# A nanobody on an archaeal peptidase domain: greasy side chains among charges

A protein surface that mixes exposed hydrocarbon with charged side chains poses a double problem. A partner has to cover the nonpolar groups closely, while compensating each charge or backbone amide that it takes away from water. The site studied here, a patch of strands and loops on a peptidase A2 domain-containing protein from unclassified Candidatus Altiarchaeales, was such a surface. The binder was a nanobody of 125 residues.

Target sequence, possibly a single domain of the protein: MDMILFPDWNIESFTFDVQIGNEKFIGFVDTGADDTAIKEESYIRTKREPLPVTVDVETLSGVKALPQDIVEIEFLGISRTSRIVISPRKFAPSLEKTGVEVLIGRRHLNKVVITIDSDSGIEISEKSYS

Starting nanobody: DVQLVESGGGLVQPGGSLRLSCAASGRISSSHLFGWFRQAPGKEREFVVAIPWGPGGDDAVSLEGRFTISRDNAKNTVYLQINSLRPEDTAVYYCASEDVGNGKYSSLGRGGAYWGQGTLVTVSS

The predicted pose of the binder on its target:
């Protein structure tokens, strides 16, 4: 059973270890995002090189072409390989206070079940193979 | 230990379409990345499109919208569809594969990648 429980569902309680390459990062699930994003300074620690094609993303200053990669992300006993965006900018201030380095978007949540219960917390698990 | 065989190249007219195939053999895992590159005469090899092999199947990254990639996991095959062909698409197209899983420092097209022998696409003007 690969079930992980977060009994308090405030922002600090919903962070966890994320592994990319041989490095660990502080992660947070962002179901509102299509793409998983990693801070540029954190991405450098992976010692990887971005793909030679950028992706257009909406930023505070308009649409910007950002570097991207395709990486395996391991988190909470779950492993997914998909596209990430490398962000040169800080995340939202509330996330910056927690030290979050990786925002896991829907591309790395394929066949993942997330249950949110205001009384019992947040449960994240891998969907059974069909 | 992964071997790749491209096919489907040939002579096509501008505005046409072409579908290239890349048959893979060997051990393939969910952390493998498959992609297509091309090399025109006198130019460096250029990234075209890539797709992860694992469950995120619609997560392709492409140079532009005229290039789409798909896969058939049952046949261990990836396909490159090229639409609205132009004379500048004339090149040798290479399939490439690399395990980009954790514990590796590789991106597709950098060290450790397996390459096919290529298939020639000629777009006659």
């Amino acid at each position: 059973m690969d079930m992980i429980l977060f009994p308090d569902w405030n922002i600090e309680s919903f962070t966890f270890d994320v592994q990319i390459g041989n490095e660990k990062f502080i992660g947070f699930v962002d179901t509102g995002a299509d793409d998983t994003a990693i801070k540029e300074e954190s991405y450098i620690r992976t010692k990887r090189e971005p793909l030679p094609v950028t992706v257009d993303v909406e930023t505070l200053s308009g649409v910007k072409a950002l570097p991207q990669d395709i990486v395996e992300i391991e988190f909470l006993g779950i492993s997914r390989t998909s596209r990430i965006v490398i962000s040169p900018r800080k995340f939202a201030p509330s996330l910056e206070k927690t030290g979050v380095e990786v925002l896991i978007g829907r591309r790395h949540l394929n066949k993942v079940v997330i249950t949110i219960d205001s009384d019992s917390g947040i449960e994240i698990s891998e969907k059974s193979y069909s | 230990d992964v071997q790749l065989v491209e096919s489907g190249g040939g002579l096509v007219q501008p505005g046409g379409s072409l579908r290239l195939s890349c048959a893979a053999s060997g051990r393939i895992s969910s952390s493998h990345l498959f992609g297509w590159f091309r090399q025109a005469p006198g130019k460096e090899r250029e990234f075209v499109v890539a797709i992860p092999w694992g469950p995120g199947g619609d997560d392709a990254v492409s140079l532009e919208g005229r290039f789409t990639i798909s896969r058939d996991n049952a046949k261990n095959t990836v396909y490159l569809q090229i639409n609205s062909l132009r004379p500048e698409d004339t090149a040798v197209y290479y399939c490439a594969s690399e395990d980009v899983g954790n514990g590796k420092y590789s991106s597709l097209g950098r060290g450790g990648a397996y390459w096919g022998q290529g298939t020639l696409v000629t777009v006659s003007s």

Residues are numbered sequentially along each chain, without an antibody numbering scheme. All structures were computed, and the effect of each sequence change was inferred from those predictions rather than measured. Each candidate was made from, and compared with, the best design so far, called the baseline.

## The strand surface around target I70

In the starting model, binder L33, P52 and V61 gathered around target I70, while framework F47 lay against target P52 and V53.

The first candidate, P52M/P55L/R110K, sent predicted affinity sharply down. Binder P52 in CDR2 had rested on target I70, whereas P55 and CDR3 R110 only grazed target N110 and E49, respectively. No reliable complex emerged for the variant. Replacing prolines can loosen a loop, and methionine may also have fitted poorly where a compact ring had sat.

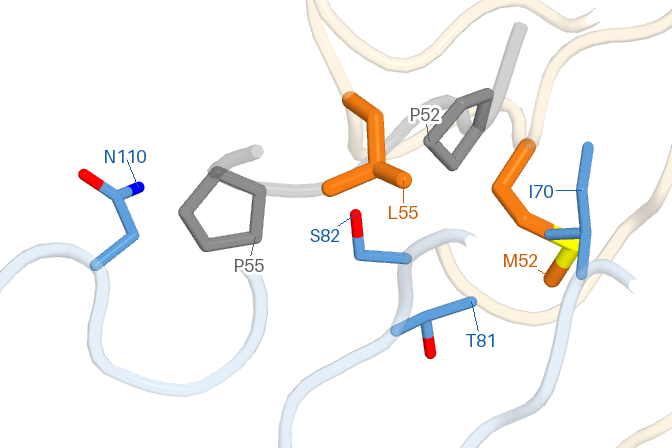
P52M and P55L near target I70, T81, S82 and N110, with old side chains gray, new ones orange and target residues blue. Only one of the repeated predictions is pictured each time, with dashes for its possible hydrogen bonds; the discussion ignores those that don't recur across predictions.

The P52V/V100I variant was predicted to be a much worse binder than the baseline. It gave up the same proline contact and enlarged CDR3 V100, which had only brushed target R48, I70, E72 and T81. Its placement was uncertain. Since valine is close to proline in size, the ring's shape or rigidity may have mattered, although V100I could also have been responsible.

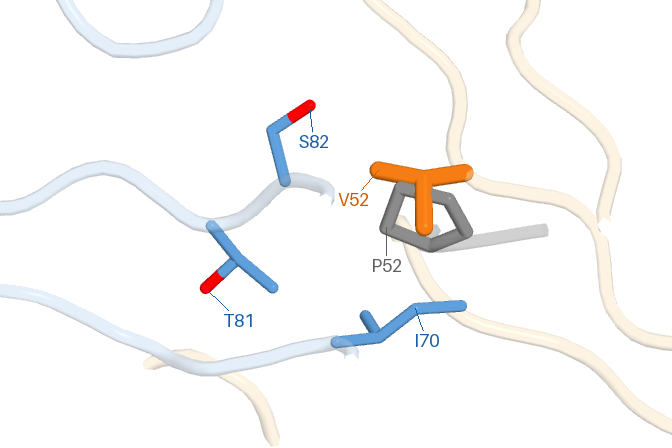
P52V beside target I70, T81 and S82.

## CDR3 and the target loops

Swapping in V100L/N102L was expected to leave the nanobody a far weaker binder. CDR3 N102 had hydrogen-bonded to the backbone of target Q19 and G21, packed against Q19, I20, G21 and E72, and bonded to E72 through its own backbone. The variant could not be positioned with confidence. Leucine resembles asparagine in outline but has no side-chain hydrogen-bonding groups, a likelier explanation than the change at the lightly engaged V100.

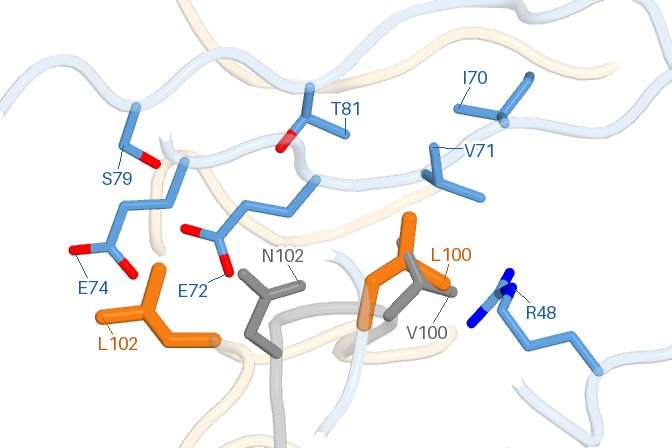
V100L and N102L laid onto the earlier design's pose, with target residues including R48, I70, E72 and T81.

With P55D/Y105S/S107Q, predicted affinity went up. In CDR3, Q107 kept the serine's hydrogen bond to the target E49 backbone and added packing against R48 and E49. In CDR2, D55 lay against target K111, a suitable neighbor for an acid. S105 abandoned the tyrosine's contacts with target N22 and K47, evidently an affordable loss. Elsewhere, binder F47 reached target L51, and binder D59 gained a salt bridge to target R80. No one substitution could take the credit, and all three entered the baseline.

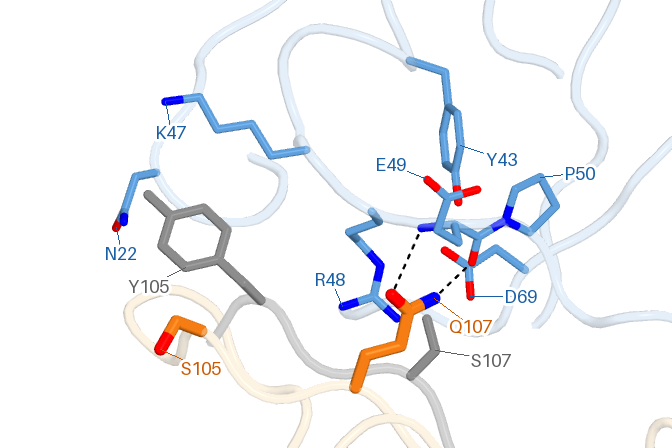
Y105S and S107Q with target N22, K47, R48, E49 and their neighbors.

## Polar contacts of the three CDRs

The S30D/L33P/D55W variant was modelled as a much poorer binder than this baseline. In CDR1, S30 had scarcely met target T81, but L33 had covered I70; D55 had leaned on target K111. No dependable arrangement was found. Proline may have distorted the backbone at position 33, or tryptophan may have been too bulky near the lysine.

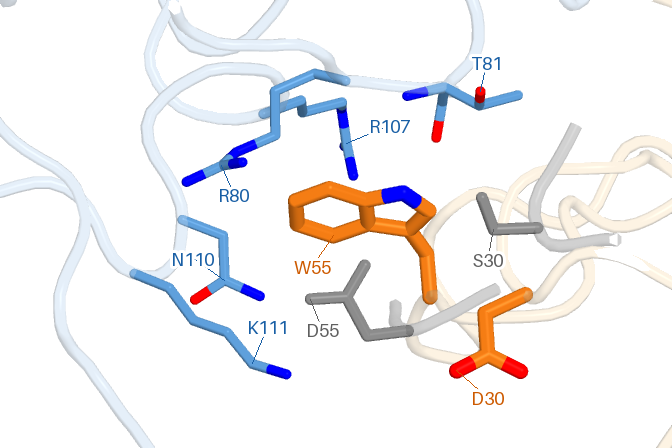
S30D and D55W near target R80, T81, R107, N110 and K111.

Introducing D58Y/N102Q/Q107T was predicted to weaken binding greatly, and left the binding mode unresolved. CDR2 D58 had only skimmed target R107, but the other changes struck established contacts. Glutamine at 102 kept the amide while adding a methylene, possibly overshooting the target backbone at Q19 and G21. Threonine at 107 shortened the side chain that had lain along target R48 and E49.

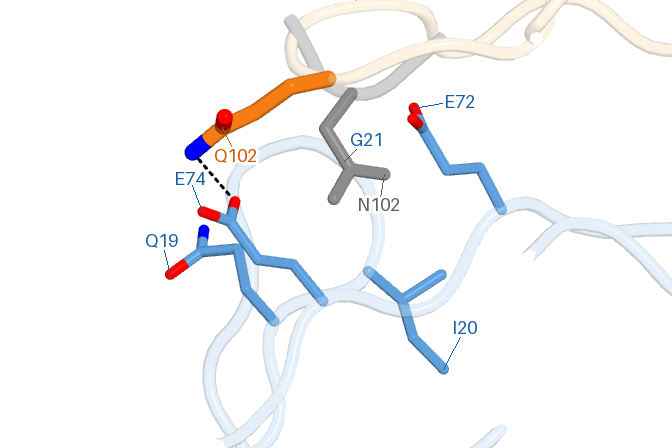
N102Q beside target Q19, I20, G21, E72 and E74.

For S31Q/N102V, computed affinity fell steeply. CDR1 S31 had been marginal, just reaching target E72 and T81, while valine at 102 could not reproduce the asparagine's side-chain hydrogen bonds. The model yielded no trustworthy complex, consistent with a need for polar pairing at the target's Q19–G21 segment.

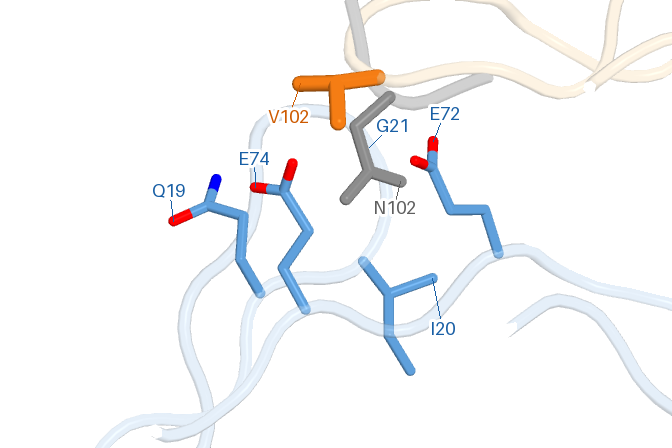
N102V with target Q19, I20, G21, E72 and E74.

The D58Y/D59Q variant ranked far below the baseline as a predicted binder. CDR2 D59 had formed salt bridges with target R80 and R107 and a hydrogen bond with S82, and D58 had sat at the edge of R107. The variant had no convincing placement. Removing both acids probably deprived these arginines of their countercharge, which neither tyrosine nor glutamine can supply.

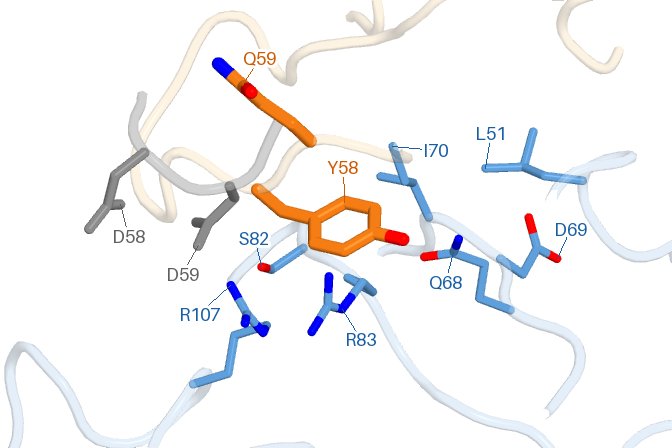
D58Y and D59Q laid onto the earlier design's pose, with target residues including I70, S82, R83 and R107.

Swapping in D55E/N102S was expected to leave a weaker binder. Here a complex could still be modelled, and it showed what had gone. S102 made no steady contact with the target, and E55 only grazed target T81 and N110 instead of packing on K111. Binder D59 also lost its bridge to target R80. Serine, though polar, was apparently too short to stand in for asparagine.

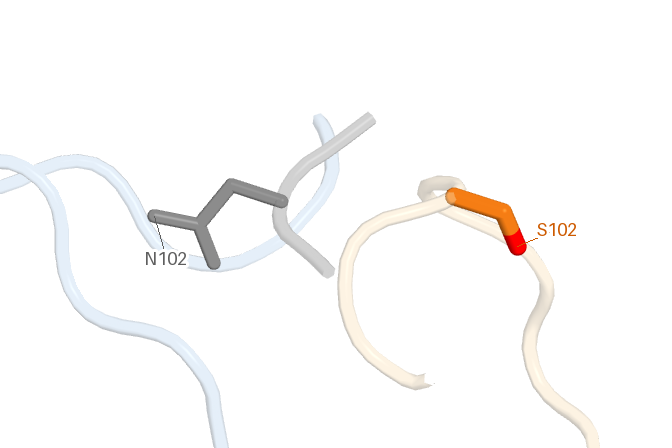
N102S, with the old binder laid onto the new pose and no target residue close enough to be drawn.

## Target I70 and the R48–L51 loop

L33V/A113S raised predicted affinity. V33 packed against target I70 just as leucine had, and position 113 in CDR3 had no lasting target contact as either residue. Binder R110 even lost its packing on target E49. The contacts did not explain the gain, which may have come from how the loops were supported. Both substitutions were carried forward.

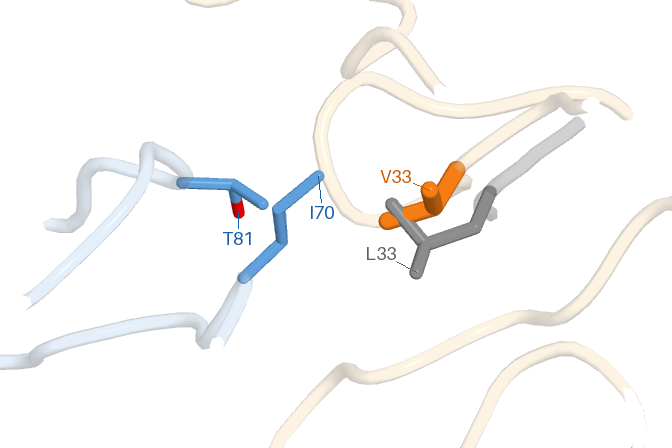
L33V next to target I70 and T81.

The S106E/R110H variant was predicted to be a better binder than that baseline. CDR3 E106 kept the serine's backbone hydrogen bond to target R48, while H110 packed against target E49 in place of the arginine's salt bridge. Binder Q107 additionally packed on target L51 and hydrogen-bonded to D69. The benefit may therefore have been indirect, through a better-seated CDR3. This pair also joined the baseline.

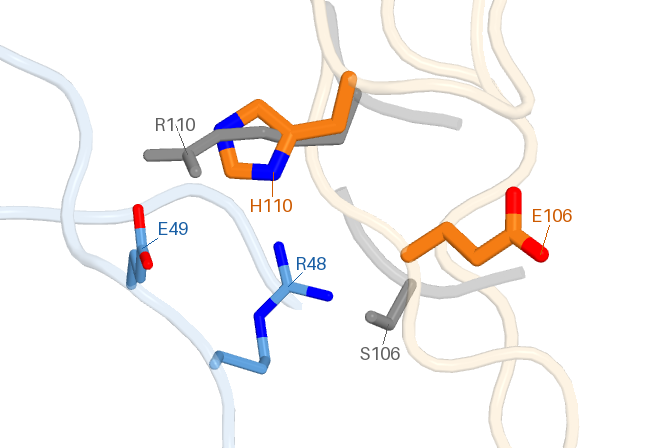
S106E and R110H with target R48 and E49.

Introducing S31N/E106S/Q107G left the nanobody about equally good in predicted binding. G107 lost the glutamine's contacts with target L51 and D69 and its hydrogen bond to E49, but S106 now bonded to E49 backbone to backbone. N31 packed on target E72 and hydrogen-bonded to T81. Binder V100 also settled against E72, while V61 left target R83. Binder E98 gained a salt bridge to target R48 but approached the like-charged D69. Gains and losses seemed to cancel, and the baseline was retained.

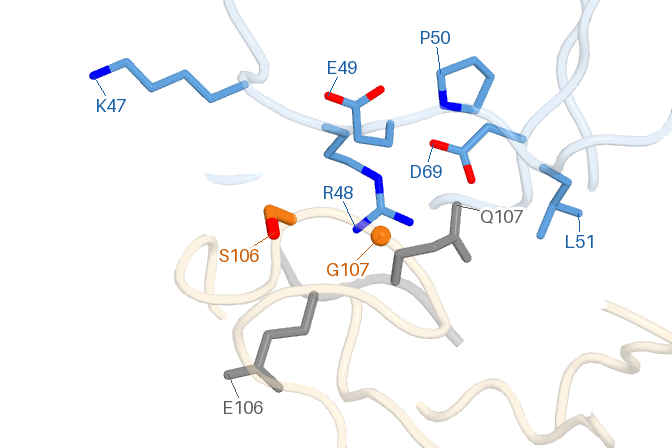
E106S and Q107G along target K47 to L51, with D69.

With V100E/G101H, computed affinity dropped. These CDR3 positions had barely engaged the target, yet E100 now formed a salt bridge with target R48, and H101 packed against and hydrogen-bonded to target E72. Binder Q107 traded packing on target L51 for R48. The new polar contacts may not have repaid the cost of dehydrating a carboxylate and giving up a glycine's backbone freedom.

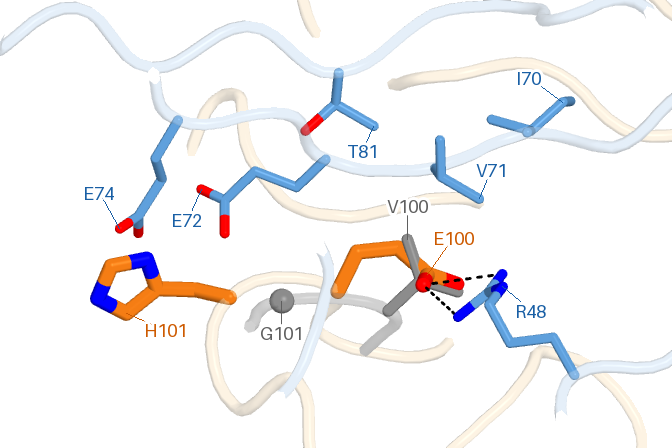
V100E and G101H among target R48, I70, V71, E72, E74 and T81.

## CDR2 at target R107, and CDR3 at Q19–G21

The D58Y/D59R/G103Y variant was modelled as a far worse binder than the baseline. By now both CDR2 aspartates formed salt bridges with target R107, and D58 also bonded to it through its backbone. No reliable complex was obtained. Arginine at 59 would face a like charge, and tyrosine at 103 added bulk where CDR3 had passed lightly over target G21 and N22.

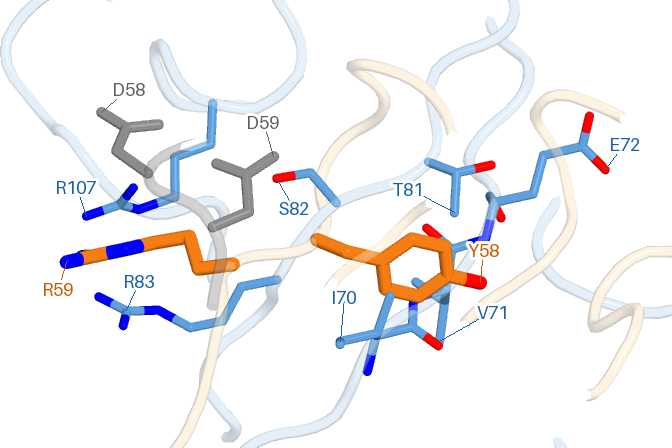
D58Y and D59R laid onto the earlier design's pose, with target residues including T81, S82, R83 and R107.

Swapping in D59N/E106D was predicted to leave a much weaker binder, with no well-defined placement. Asparagine preserved the shape of D59 and could in principle still bond to target S82, but it had no charge to offer R107. Because E106 had bonded to target R48 through its backbone, the lost charge at 59 was the likelier cause, though it was not isolated.

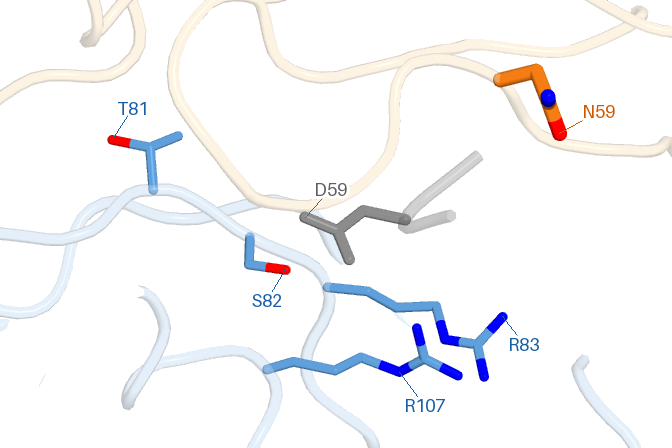
D59N laid onto the earlier design's pose, near target T81, S82, R83 and R107.

For A50I/I51P/D58G, predicted affinity plunged. CDR2 A50 and I51 had only fringed target I70, whereas D58 had held target R107. The variant's position remained uncertain. Glycine removed the carboxylate, and a larger residue followed by a proline may have deformed the approach to binder P52.

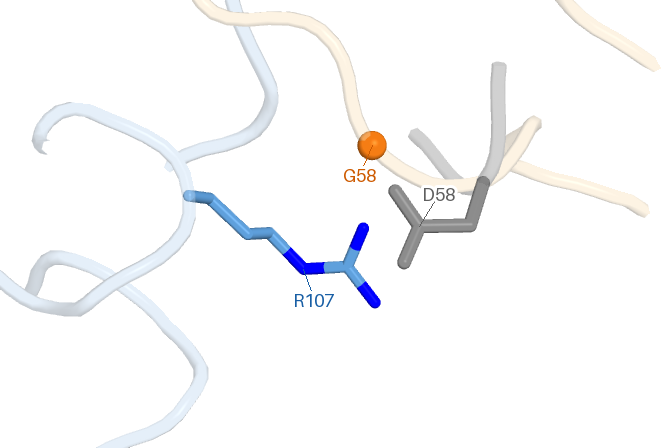
D58G with target R107.

The D55T/N102H variant was expected to be a far poorer binder than the baseline. T55, like the aspartate in this baseline, barely met the target. H102 packed on target Q19 and kept the backbone bond to E72, but lost the hydrogen bonds to Q19 and G21. Binder D58 also lost its backbone bond to target R107, and binder Q107 released target L51 and D69. A ring ill suited to the asparagine's site may have unsettled the wider interface.

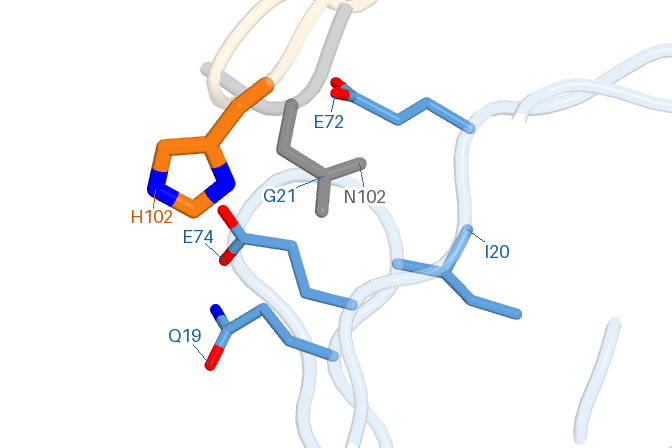
N102H beside target Q19, I20, G21, E72 and E74.

## The assembled interface

The best design carried L33V/P55D/Y105S/S106E/S107Q/R110H/A113S. Its interface was modelled with confidence, and its predicted binding was far better than that of the starting nanobody.

Final nanobody: DVQLVESGGGLVQPGGSLRLSCAASGRISSSHVFGWFRQAPGKEREFVVAIPWGDGGDDAVSLEGRFTISRDNAKNTVYLQINSLRPEDTAVYYCASEDVGNGKSEQLGHGGSYWGQGTLVTVSS

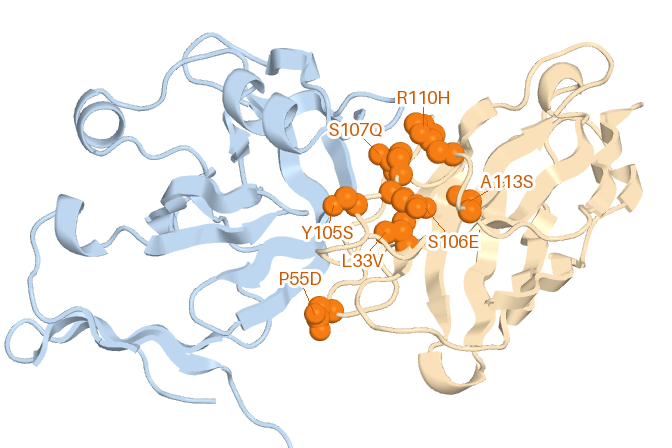
The whole final complex, with the target pale blue, the binder pale orange and side chains that differ from the start as orange spheres.

The predictions favored a compact nonpolar cover for the target's hydrophobic patch: binder V33, P52 and V61 on I70, and binder F47 on target P52 and V53. On either side they favored specific polar partners. Aspartates at binder 58 and 59 met target R107, with D59 also bonding to S82, and asparagine at 102 matched the backbone of target Q19 and G21. Along the target's R48–L51 loop, the preferred set was a backbone bond from E106, H110 against E49, and Q107 reaching E49, L51 and D69, although this region tolerated alternatives.

Every candidate that replaced binder P52, D58, D59 or N102 was predicted to bind less well, always with other substitutions present. The predictions thus argued against neutralizing or reversing the acidic pair, exchanging the proline, or altering the length or chemistry of the asparagine. They also discouraged changing V100, even where that added a salt bridge.